Designing a minibinder against an Actinomycetes DUF2750 domain-containing protein

The site on this DUF2750 domain-containing protein from Actinomycetes posed a problem of mixed chemistry. Its strands offered aromatic and aliphatic side chains, its helices mixed nonpolar residues with both kinds of charge, and a glycine-rich loop presented polar backbone. Covering such a surface meant shielding the greasy parts from water while leaving the polar groups with partners.

The target sequence was: MSQSGSQAAAFFREVAEHRQVWWVGDDGGSPAPETGGGQRAFPYWSSEARARRAADTWGGGLRAVSMPLDVWRERALPDLAGDGYLVGINWTGDRLVGWEFTVAEVLNRLDHALGEGPYAEGSR

The starting minibinder, 70 residues long, was: EERYFERDDIDFSWLDDSGLDSEQRATLRRLIEELEALRVAAFRDESDGSWYFFVRFPGGIRHFRLPPRQ

The predicted pose of the binder on its target:
């Protein structure tokens, strides 16, 4: 089992528990990440501590910024999907790398973590 | 509450009907102009009154948060 799989599961568990997600930014908003091949990803973190470490790694005075889970789920993610963005999950390390999922994949995993998926009965 | 704009439709007349206060409107105008925004999605979280903006510009998308005004 890879470390990446554990980190992805931790993301959804922590977001379900905290009911918030974090991103990094400053007074000019979040940085504009760019990926090769024309596909872009927007990164999020599942805790303030994770986002603070990422902001420190990124540099430039960025700070952790929170967003309520419902705002993220119902507004931010659909907006990203409309522009064809992937969702970065708990990127870490000196190069800030990690999992990238489609918005649909994120929503499915989030529904499962919240007990709201197709088979939510008996969850818990 | 939500608002969506394309660059050709971004002007400040909608702000008079938006429910944003004058400081929020000034902040949004600065963000749109300084980033040369191509699209803005704006919505208010009714639970605490924060506004969130997802702004498309030539280099990508940025997120902004305006906290509630007292």
């Amino acid at each position: 089992m890879s470390q990446s799989g554990s980190q992805a599961a931790a993301f959804f568990r922590e977001v379900a528990e905290h009911r918030q997600v974090w991103w990094v930014g400053d007074d000019g908003g979040s940085p504009a990440p760019e990926t090769g091949g024309g596909q872009r990803a927007f990164p999020y973190w599942s805790s303030e501590a994770r986002a603070r470490r990422a902001a420190d790694t990124w540099g430039g005075g960025l700070r952790a910024v929170s967003m309520p889970l419902d705002v993220w789920r119902e507004r931010a993610l659909p907006d990203l999907a409309g522009d064809g963005y992937l969702v970065g999950i708990n990127w870490t390390g000196d190069r800030l790398v990690g999992w990238e999922f489609t918005v649909a994949e994120v929503l499915n995993r989030l529904d499962h973590a919240l007990g709201e998926g197709p088979y939510a009965e008996g969850s818990r | 509450e939500e608002r969506y704009f394309e660059r050709d439709d971004i002007d400040f007349s909608w702000l008079d009907d938006s429910g944003l206060d004058s400081e929020q409107r000034a902040t949004l105008r600065r963000l749109i102009e300084e980033l040369e925004a191509l699209r803005v999605a704006a919505f208010r979280d009714e639970s605490d009154g924060s506004w969130y903006f997802f702004v498309r510009f030539p280099g990508g998308i940025r997120h902004f948060r305006l906290p509630p005004r007292q």

All structures and binding effects described here were computed, and none was measured. Each design added mutations to the baseline, the best sequence up to that point.

1. D45P/F54H/H63L was predicted to weaken binding greatly. In the baseline, binder F54 lay against target M67, R75 and A76, while binder H63 met target W23, F42 and Y44 and hydrogen-bonded to S30 and Y44. Binder D45 only grazed target P68. The mutant could not be placed reliably, and no single mutation could be blamed.

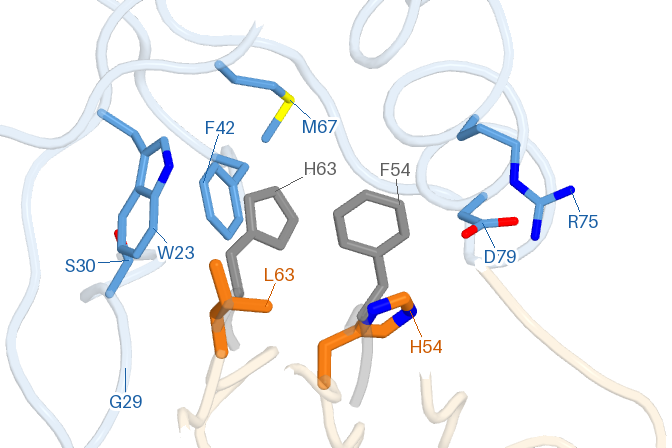
Binder mutations H63L and F54H are shown near target W23, F42, M67 and R75, with old side chains in gray, new ones in orange and target residues in blue. Here and below, any dashes link polar atoms that lie close in one sampled model; some don't hold up in repeat predictions, and the text doesn't count them.

2. R62H, in the binder's fourth strand, was computed to be unfavorable. The arginine had hydrogen-bonded to the backbone of target G28 and leaned on S30. The shorter histidine may have been unable to reach this loop in the same way, though its position was uncertain.

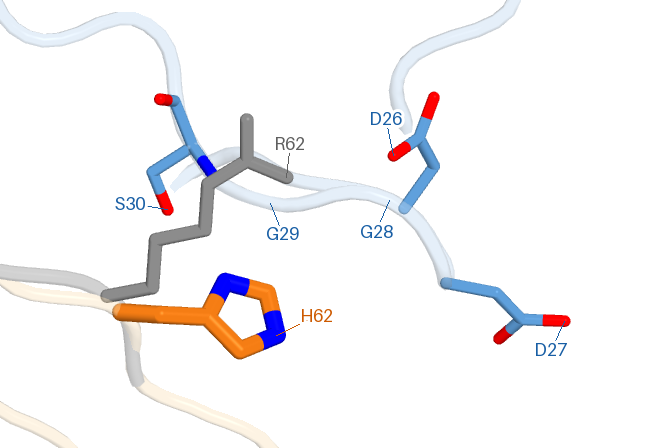
Binder R62H is shown beside target residues D26 through S30.

3. Y52F/H63L was predicted to weaken binding. Binder Y52, in the third strand, had rested on target M67, P68 and V71. Phenylalanine kept its ring without the hydroxyl, while leucine removed the polar ring that binder H63 presented to the target's aromatics. No dependable complex emerged, and the two effects could not be separated.

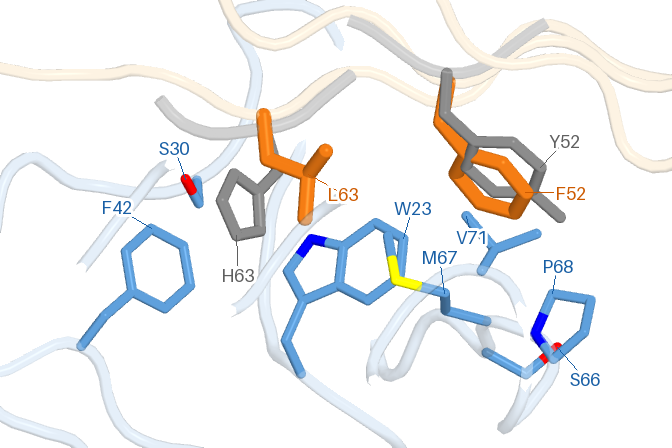
Binder H63L and Y52F appear with target W23, F42, M67, P68 and V71.

4. The pair L31T/Y52M was computed to be unfavorable. Binder L31, in the second helix, had only brushed target D27, whereas binder Y52 covered the nonpolar patch around target P68. Flexible methionine may have replaced a flat ring poorly, or threonine may have unsettled the helix; the model was too uncertain to say.

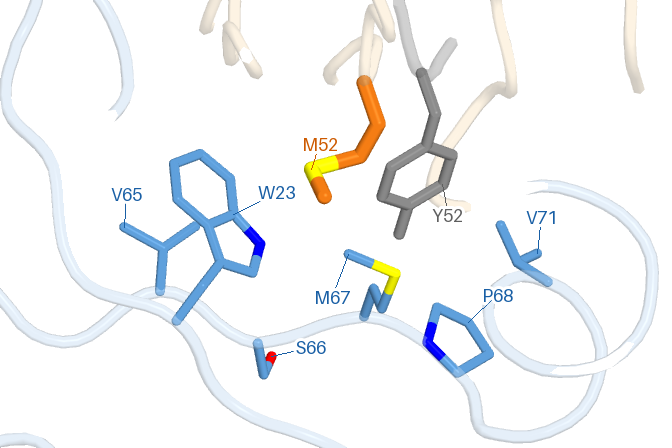
Binder Y52M is shown with target W23, M67, P68 and V71.

5. With F43N/F64Y, binding was predicted to weaken. Binder F43, in the second strand, had contacted target V71 and R75, and binder F64, in the fourth, lay over target G28 and G29. Asparagine's smaller surface was a plausible cost, but neither mutation was tested alone and the new contacts remained unresolved.

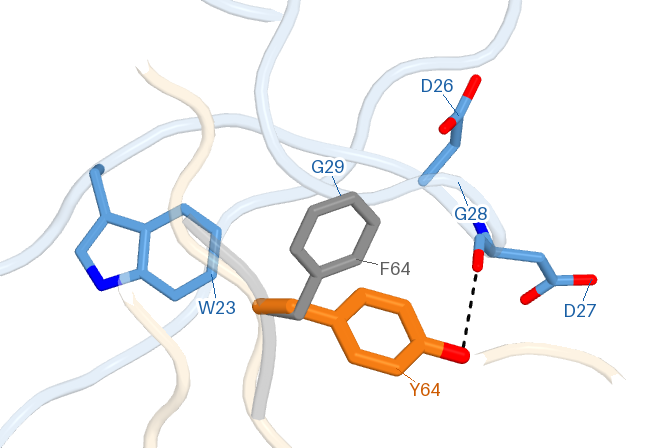
Binder F64Y appears beside target W23 and D26 through G29.

6. F54R alone was computed to be strongly unfavorable, and it left no trustworthy binding arrangement. This third-strand phenylalanine had sat against target M67, R75 and A76. Arginine probably brought charge into a largely nonpolar contact, next to a target residue that was already positive.

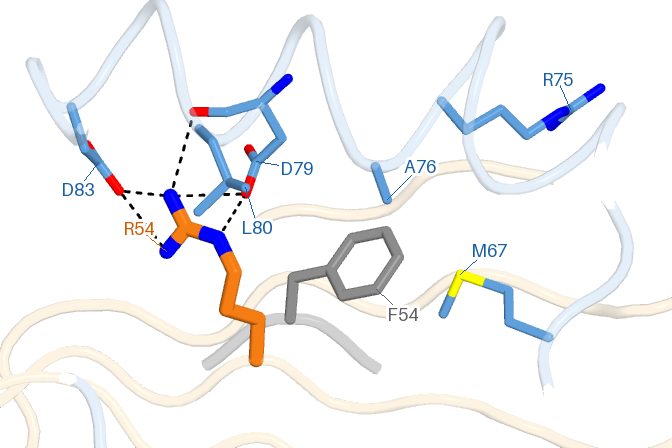
Binder F54R is shown among target M67, R75, A76 and D79.

7. A41K/G59D was predicted to strengthen binding and became the baseline. Binder A41, in the second strand, had scarcely reached target D79, but lysine lay against it and formed a salt bridge. Binder loop residue 59 lost its backbone hydrogen bond to target R40, with the aspartate only skimming A32 and R40. The new charge pair was the likelier benefit, although it was not isolated.

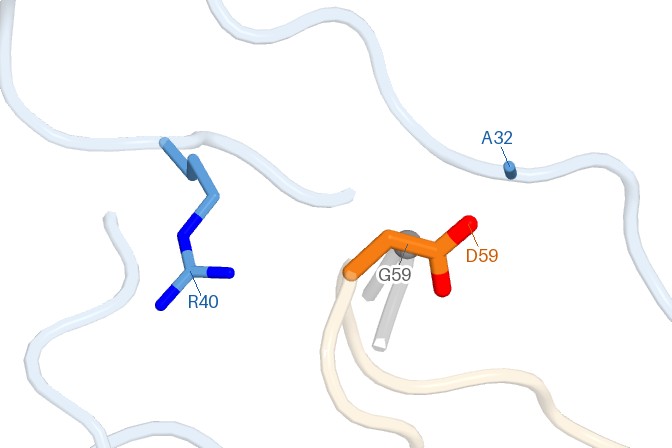
Binder G59D is shown with target A32 and R40.

8. H63A was predicted to weaken binding sharply. Alanine removed the ring that had nestled among target W23, F42 and Y44, along with its capacity to hydrogen-bond to Y44. The complex became uncertain, suggesting that backbone pairing with target S30, still possible in principle, was insufficient without that side chain.

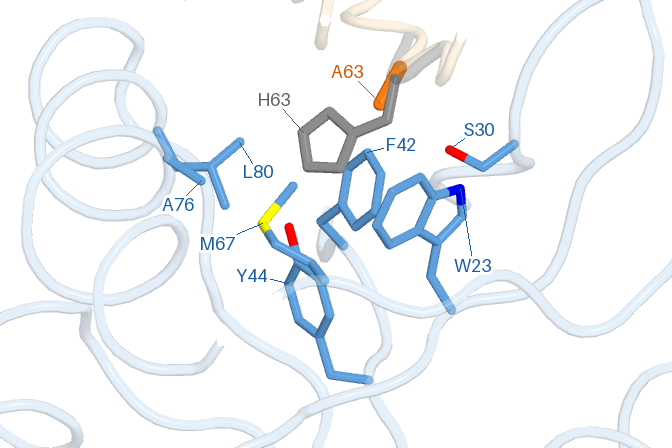
Binder H63A appears with target W23, S30, F42 and Y44.

9. L31I was computed to be roughly neutral and was not kept. Leucine and isoleucine both touched target G28 from the binder's second helix, consistent with an exchange that preserved size and nonpolar character.

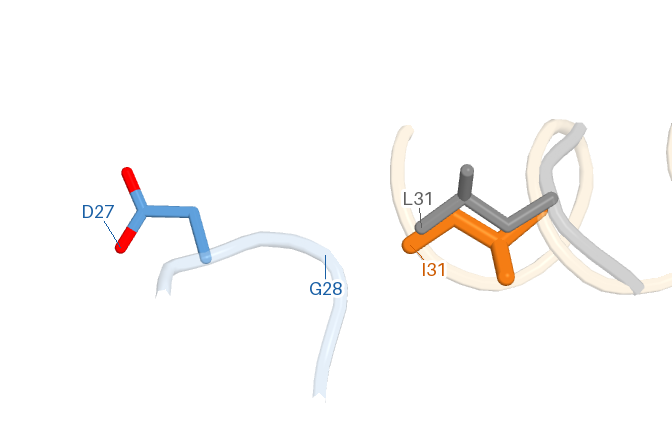
Binder L31I is shown next to target D27 and G28.

10. H63W was computed to be highly unfavorable. Tryptophan offered an aromatic ring and a hydrogen-bond donor, yet gave no credible placement. Since alanine had also fared badly, the pocket lined by target W23, F42 and Y44 seemed to require histidine's particular size and polar geometry.

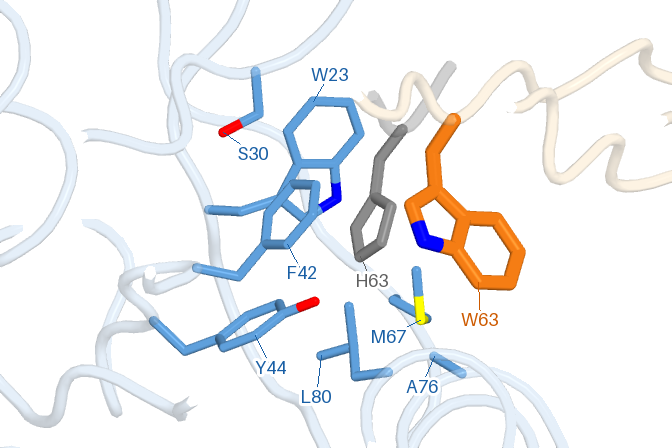
Binder H63W is shown among target W23, F42, Y44 and L80.

11. For H63L/F64L, binding was predicted to weaken greatly. These binder neighbors gave up the rings that had met the target's aromatic pocket and its G28 and G29, and no reliable new contacts could be assigned. Nonpolar bulk apparently could not replace them, though each mutation's share was unknown.

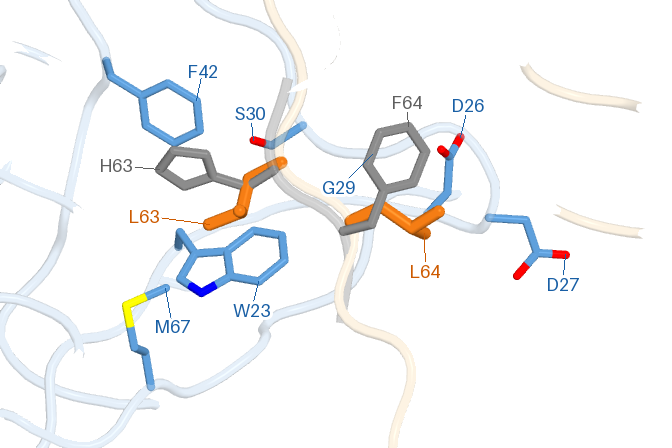
Binder H63L and F64L appear with target W23, G29, S30 and F42.

12. R3H was computed to be favorable and was carried forward. Neither arginine nor histidine at this position in the binder's first strand made a lasting contact with the target, so the contacts did not explain the gain.

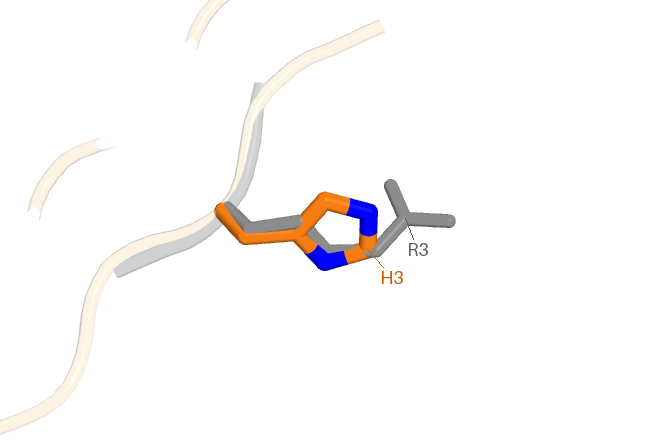
Binder R3H is shown with no target residue near enough to draw.

13. R56I/F64Y was predicted to weaken binding severely. Binder R56, in the third strand, had formed a salt bridge with target D83 despite lying near the like charge of target R40. Isoleucine removed both attraction and repulsion, and the attraction may have mattered more. The accompanying tyrosine and an unresolved complex kept that reading tentative.

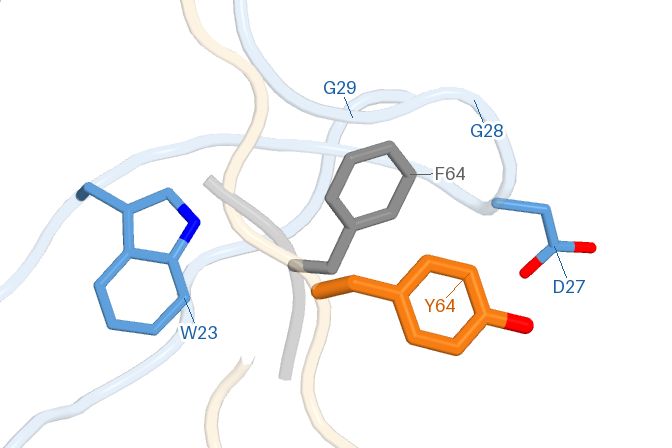
Binder F64Y is shown with target W23, D27, G28 and G29.

14. F43R/F64W was computed to be very unfavorable, with no well-defined complex. Binder F43 had leaned on target R75, so arginine there risked charge repulsion. Tryptophan might also have been too large for the place binder F64 occupied over target G28 and G29.

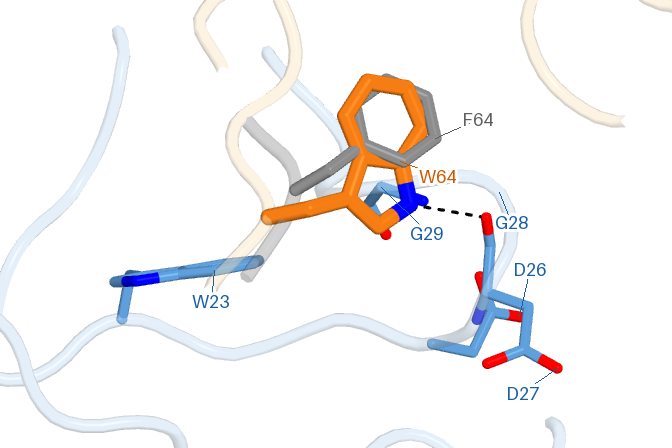
Binder F64W appears beside target W23 and D26 through G29.

15. L31I/F43H/F64Y was predicted to strengthen binding, and all three mutations entered the baseline. Binder H43 kept contact with target R75, hydrogen-bonded to it and also touched V71. Binder Y64 stayed over target G28 and G29 and gained a hydrogen bond to the G28 backbone, while binder I31 only grazed D27 and G28. Rings that added polar partners plausibly helped. The earlier setbacks involving F64Y may therefore have come from its companion mutations.

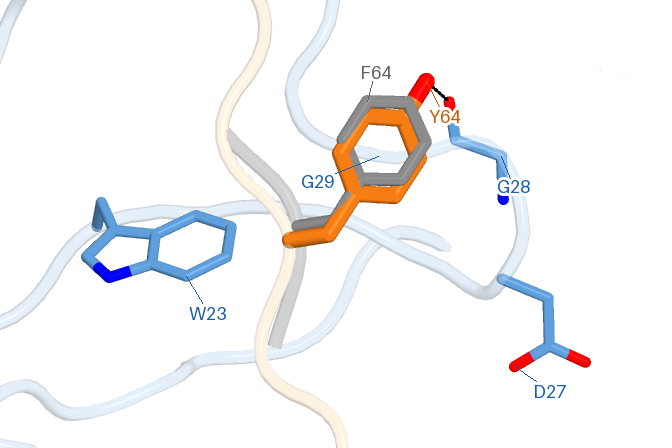
Binder F64Y is drawn alongside target W23 and D27 through G29.

16. F54W/R62N was computed to be strongly unfavorable. Binder R62 by then made only glancing contacts with target G28, S30, P31 and A32, whereas binder F54 remained seated on target M67, R75 and A76. Crowding by tryptophan was a reasonable suspicion, but the paired mutations and an unreliable model left it open.

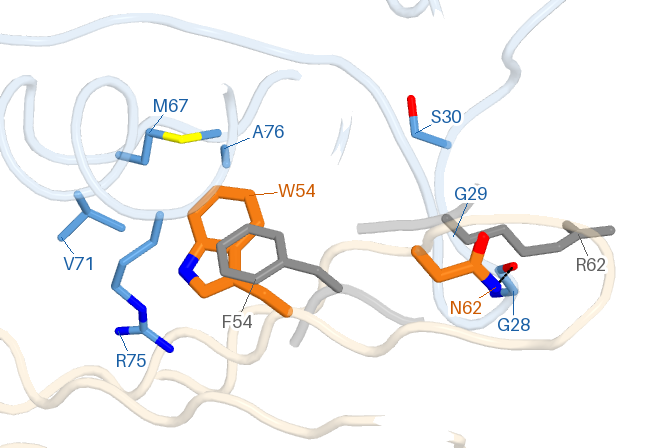
Binder F54W and R62N appear with target G28, S30, M67, R75 and A76.

17. E2D/L35G was computed to be favorable and became the baseline. In the binder's first strand, the shorter aspartate preserved glutamate's salt bridge with target R75. Binder position 35, in the second helix, had no persistent target contact before or after. The contacts thus offered no clear reason for the improvement.

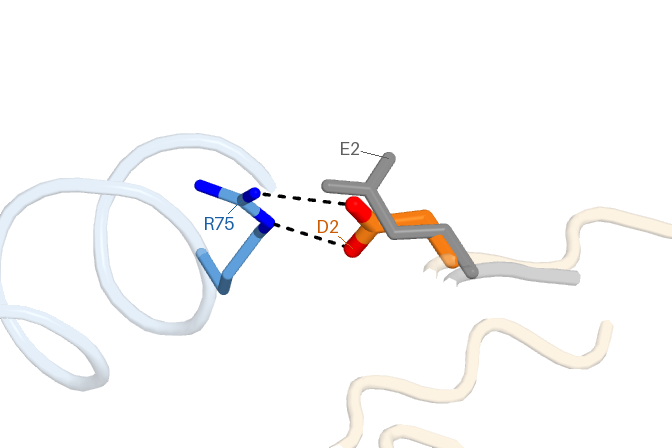
Binder E2D is shown with target R75.

18. S22E/H43Y/R65K was predicted to weaken binding. Binder Y43 still touched target V71 and R75 but lacked histidine's hydrogen bond to R75. Binder K65, in the fourth strand, retained contact with target W23 and V65 and gained hydrogen bonding to S66, while binder helix position 22 stayed out of steady contact. The lost bond may have contributed; in any case, the new bonding did not secure a net gain.

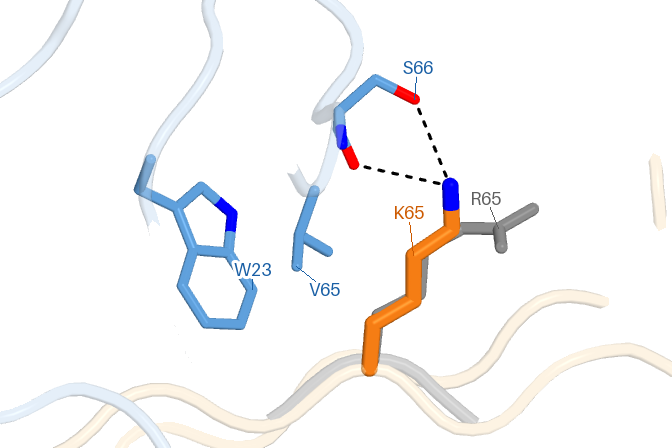
Binder R65K appears with target W23, V65 and S66.

19. R56W/I61A was predicted to weaken binding greatly. Binder I61, in the fourth strand, had fitted against target D79, L80, D83 and Y85, with a backbone hydrogen bond to Y85. Alanine removed most of that side chain, and tryptophan removed the charge that paired binder R56 with target D83. Either loss could have mattered, and the mutant's placement was uncertain.

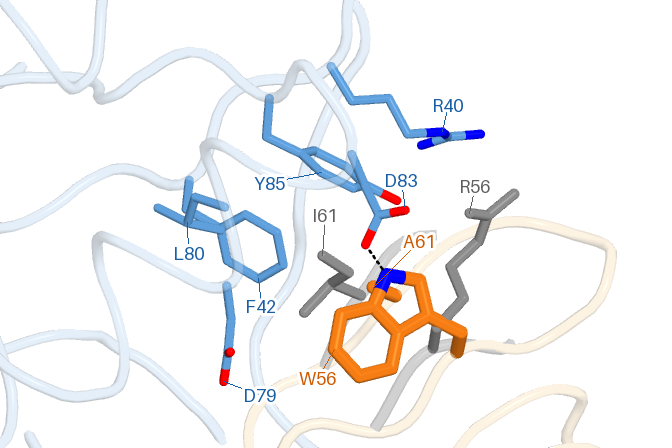
Binder I61A and R56W are shown with target R40, D79, L80, D83 and Y85.

The best overall was design 17, which carried E2D/R3H/L31I/L35G/A41K/F43H/G59D/F64Y. It was computed to be far more favorable than the start, and its interface was predicted with confidence.

Its sequence was: EDHYFERDDIDFSWLDDSGLDSEQRATLRRIIEEGEALRVKAHRDESDGSWYFFVRFPDGIRHYRLPPRQ

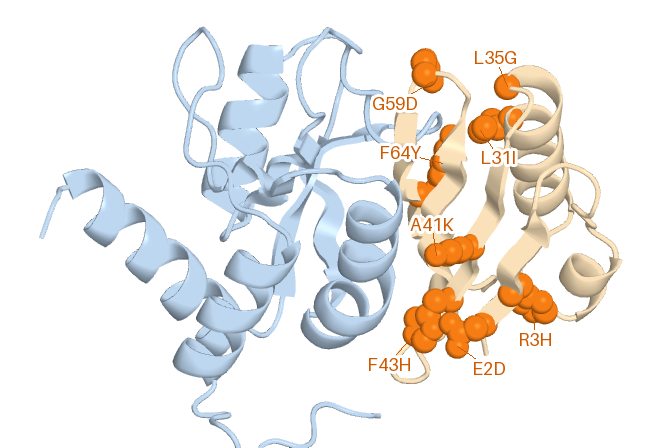
The whole final complex is shown with the target in pale blue, the binder in pale orange and side chains that differ from the start as orange spheres.

The predictions favored a binder whose fourth strand paired with the backbone of target S30 and set a histidine, binder H63, among target W23, F42 and Y44. Around it they favored fitted, largely nonpolar contacts: binder F54 against target M67, R75 and A76, binder Y52 over target M67, P68 and V71, and binder I61 beside target L80 and Y85. Single mutations supported histidine at binder position 63, phenylalanine at 54 and arginine at 62, while the evidence for 52 and 61 came only from combinations.

Toward the edges, the predictions favored complementary charges, with binder R39, K41 and R56 facing the acidic patch of target D79 and D83, and an acid at binder position 2 facing target R75. They also favored, in combination, rings able to hydrogen-bond: binder H43 at target R75 and binder Y64 at the target G28 backbone. The changes they argued against were replacing binder H63, putting charge or extra bulk at binder position 54, bringing positive charge toward target R75, and giving up the binder R56 salt bridge to target D83.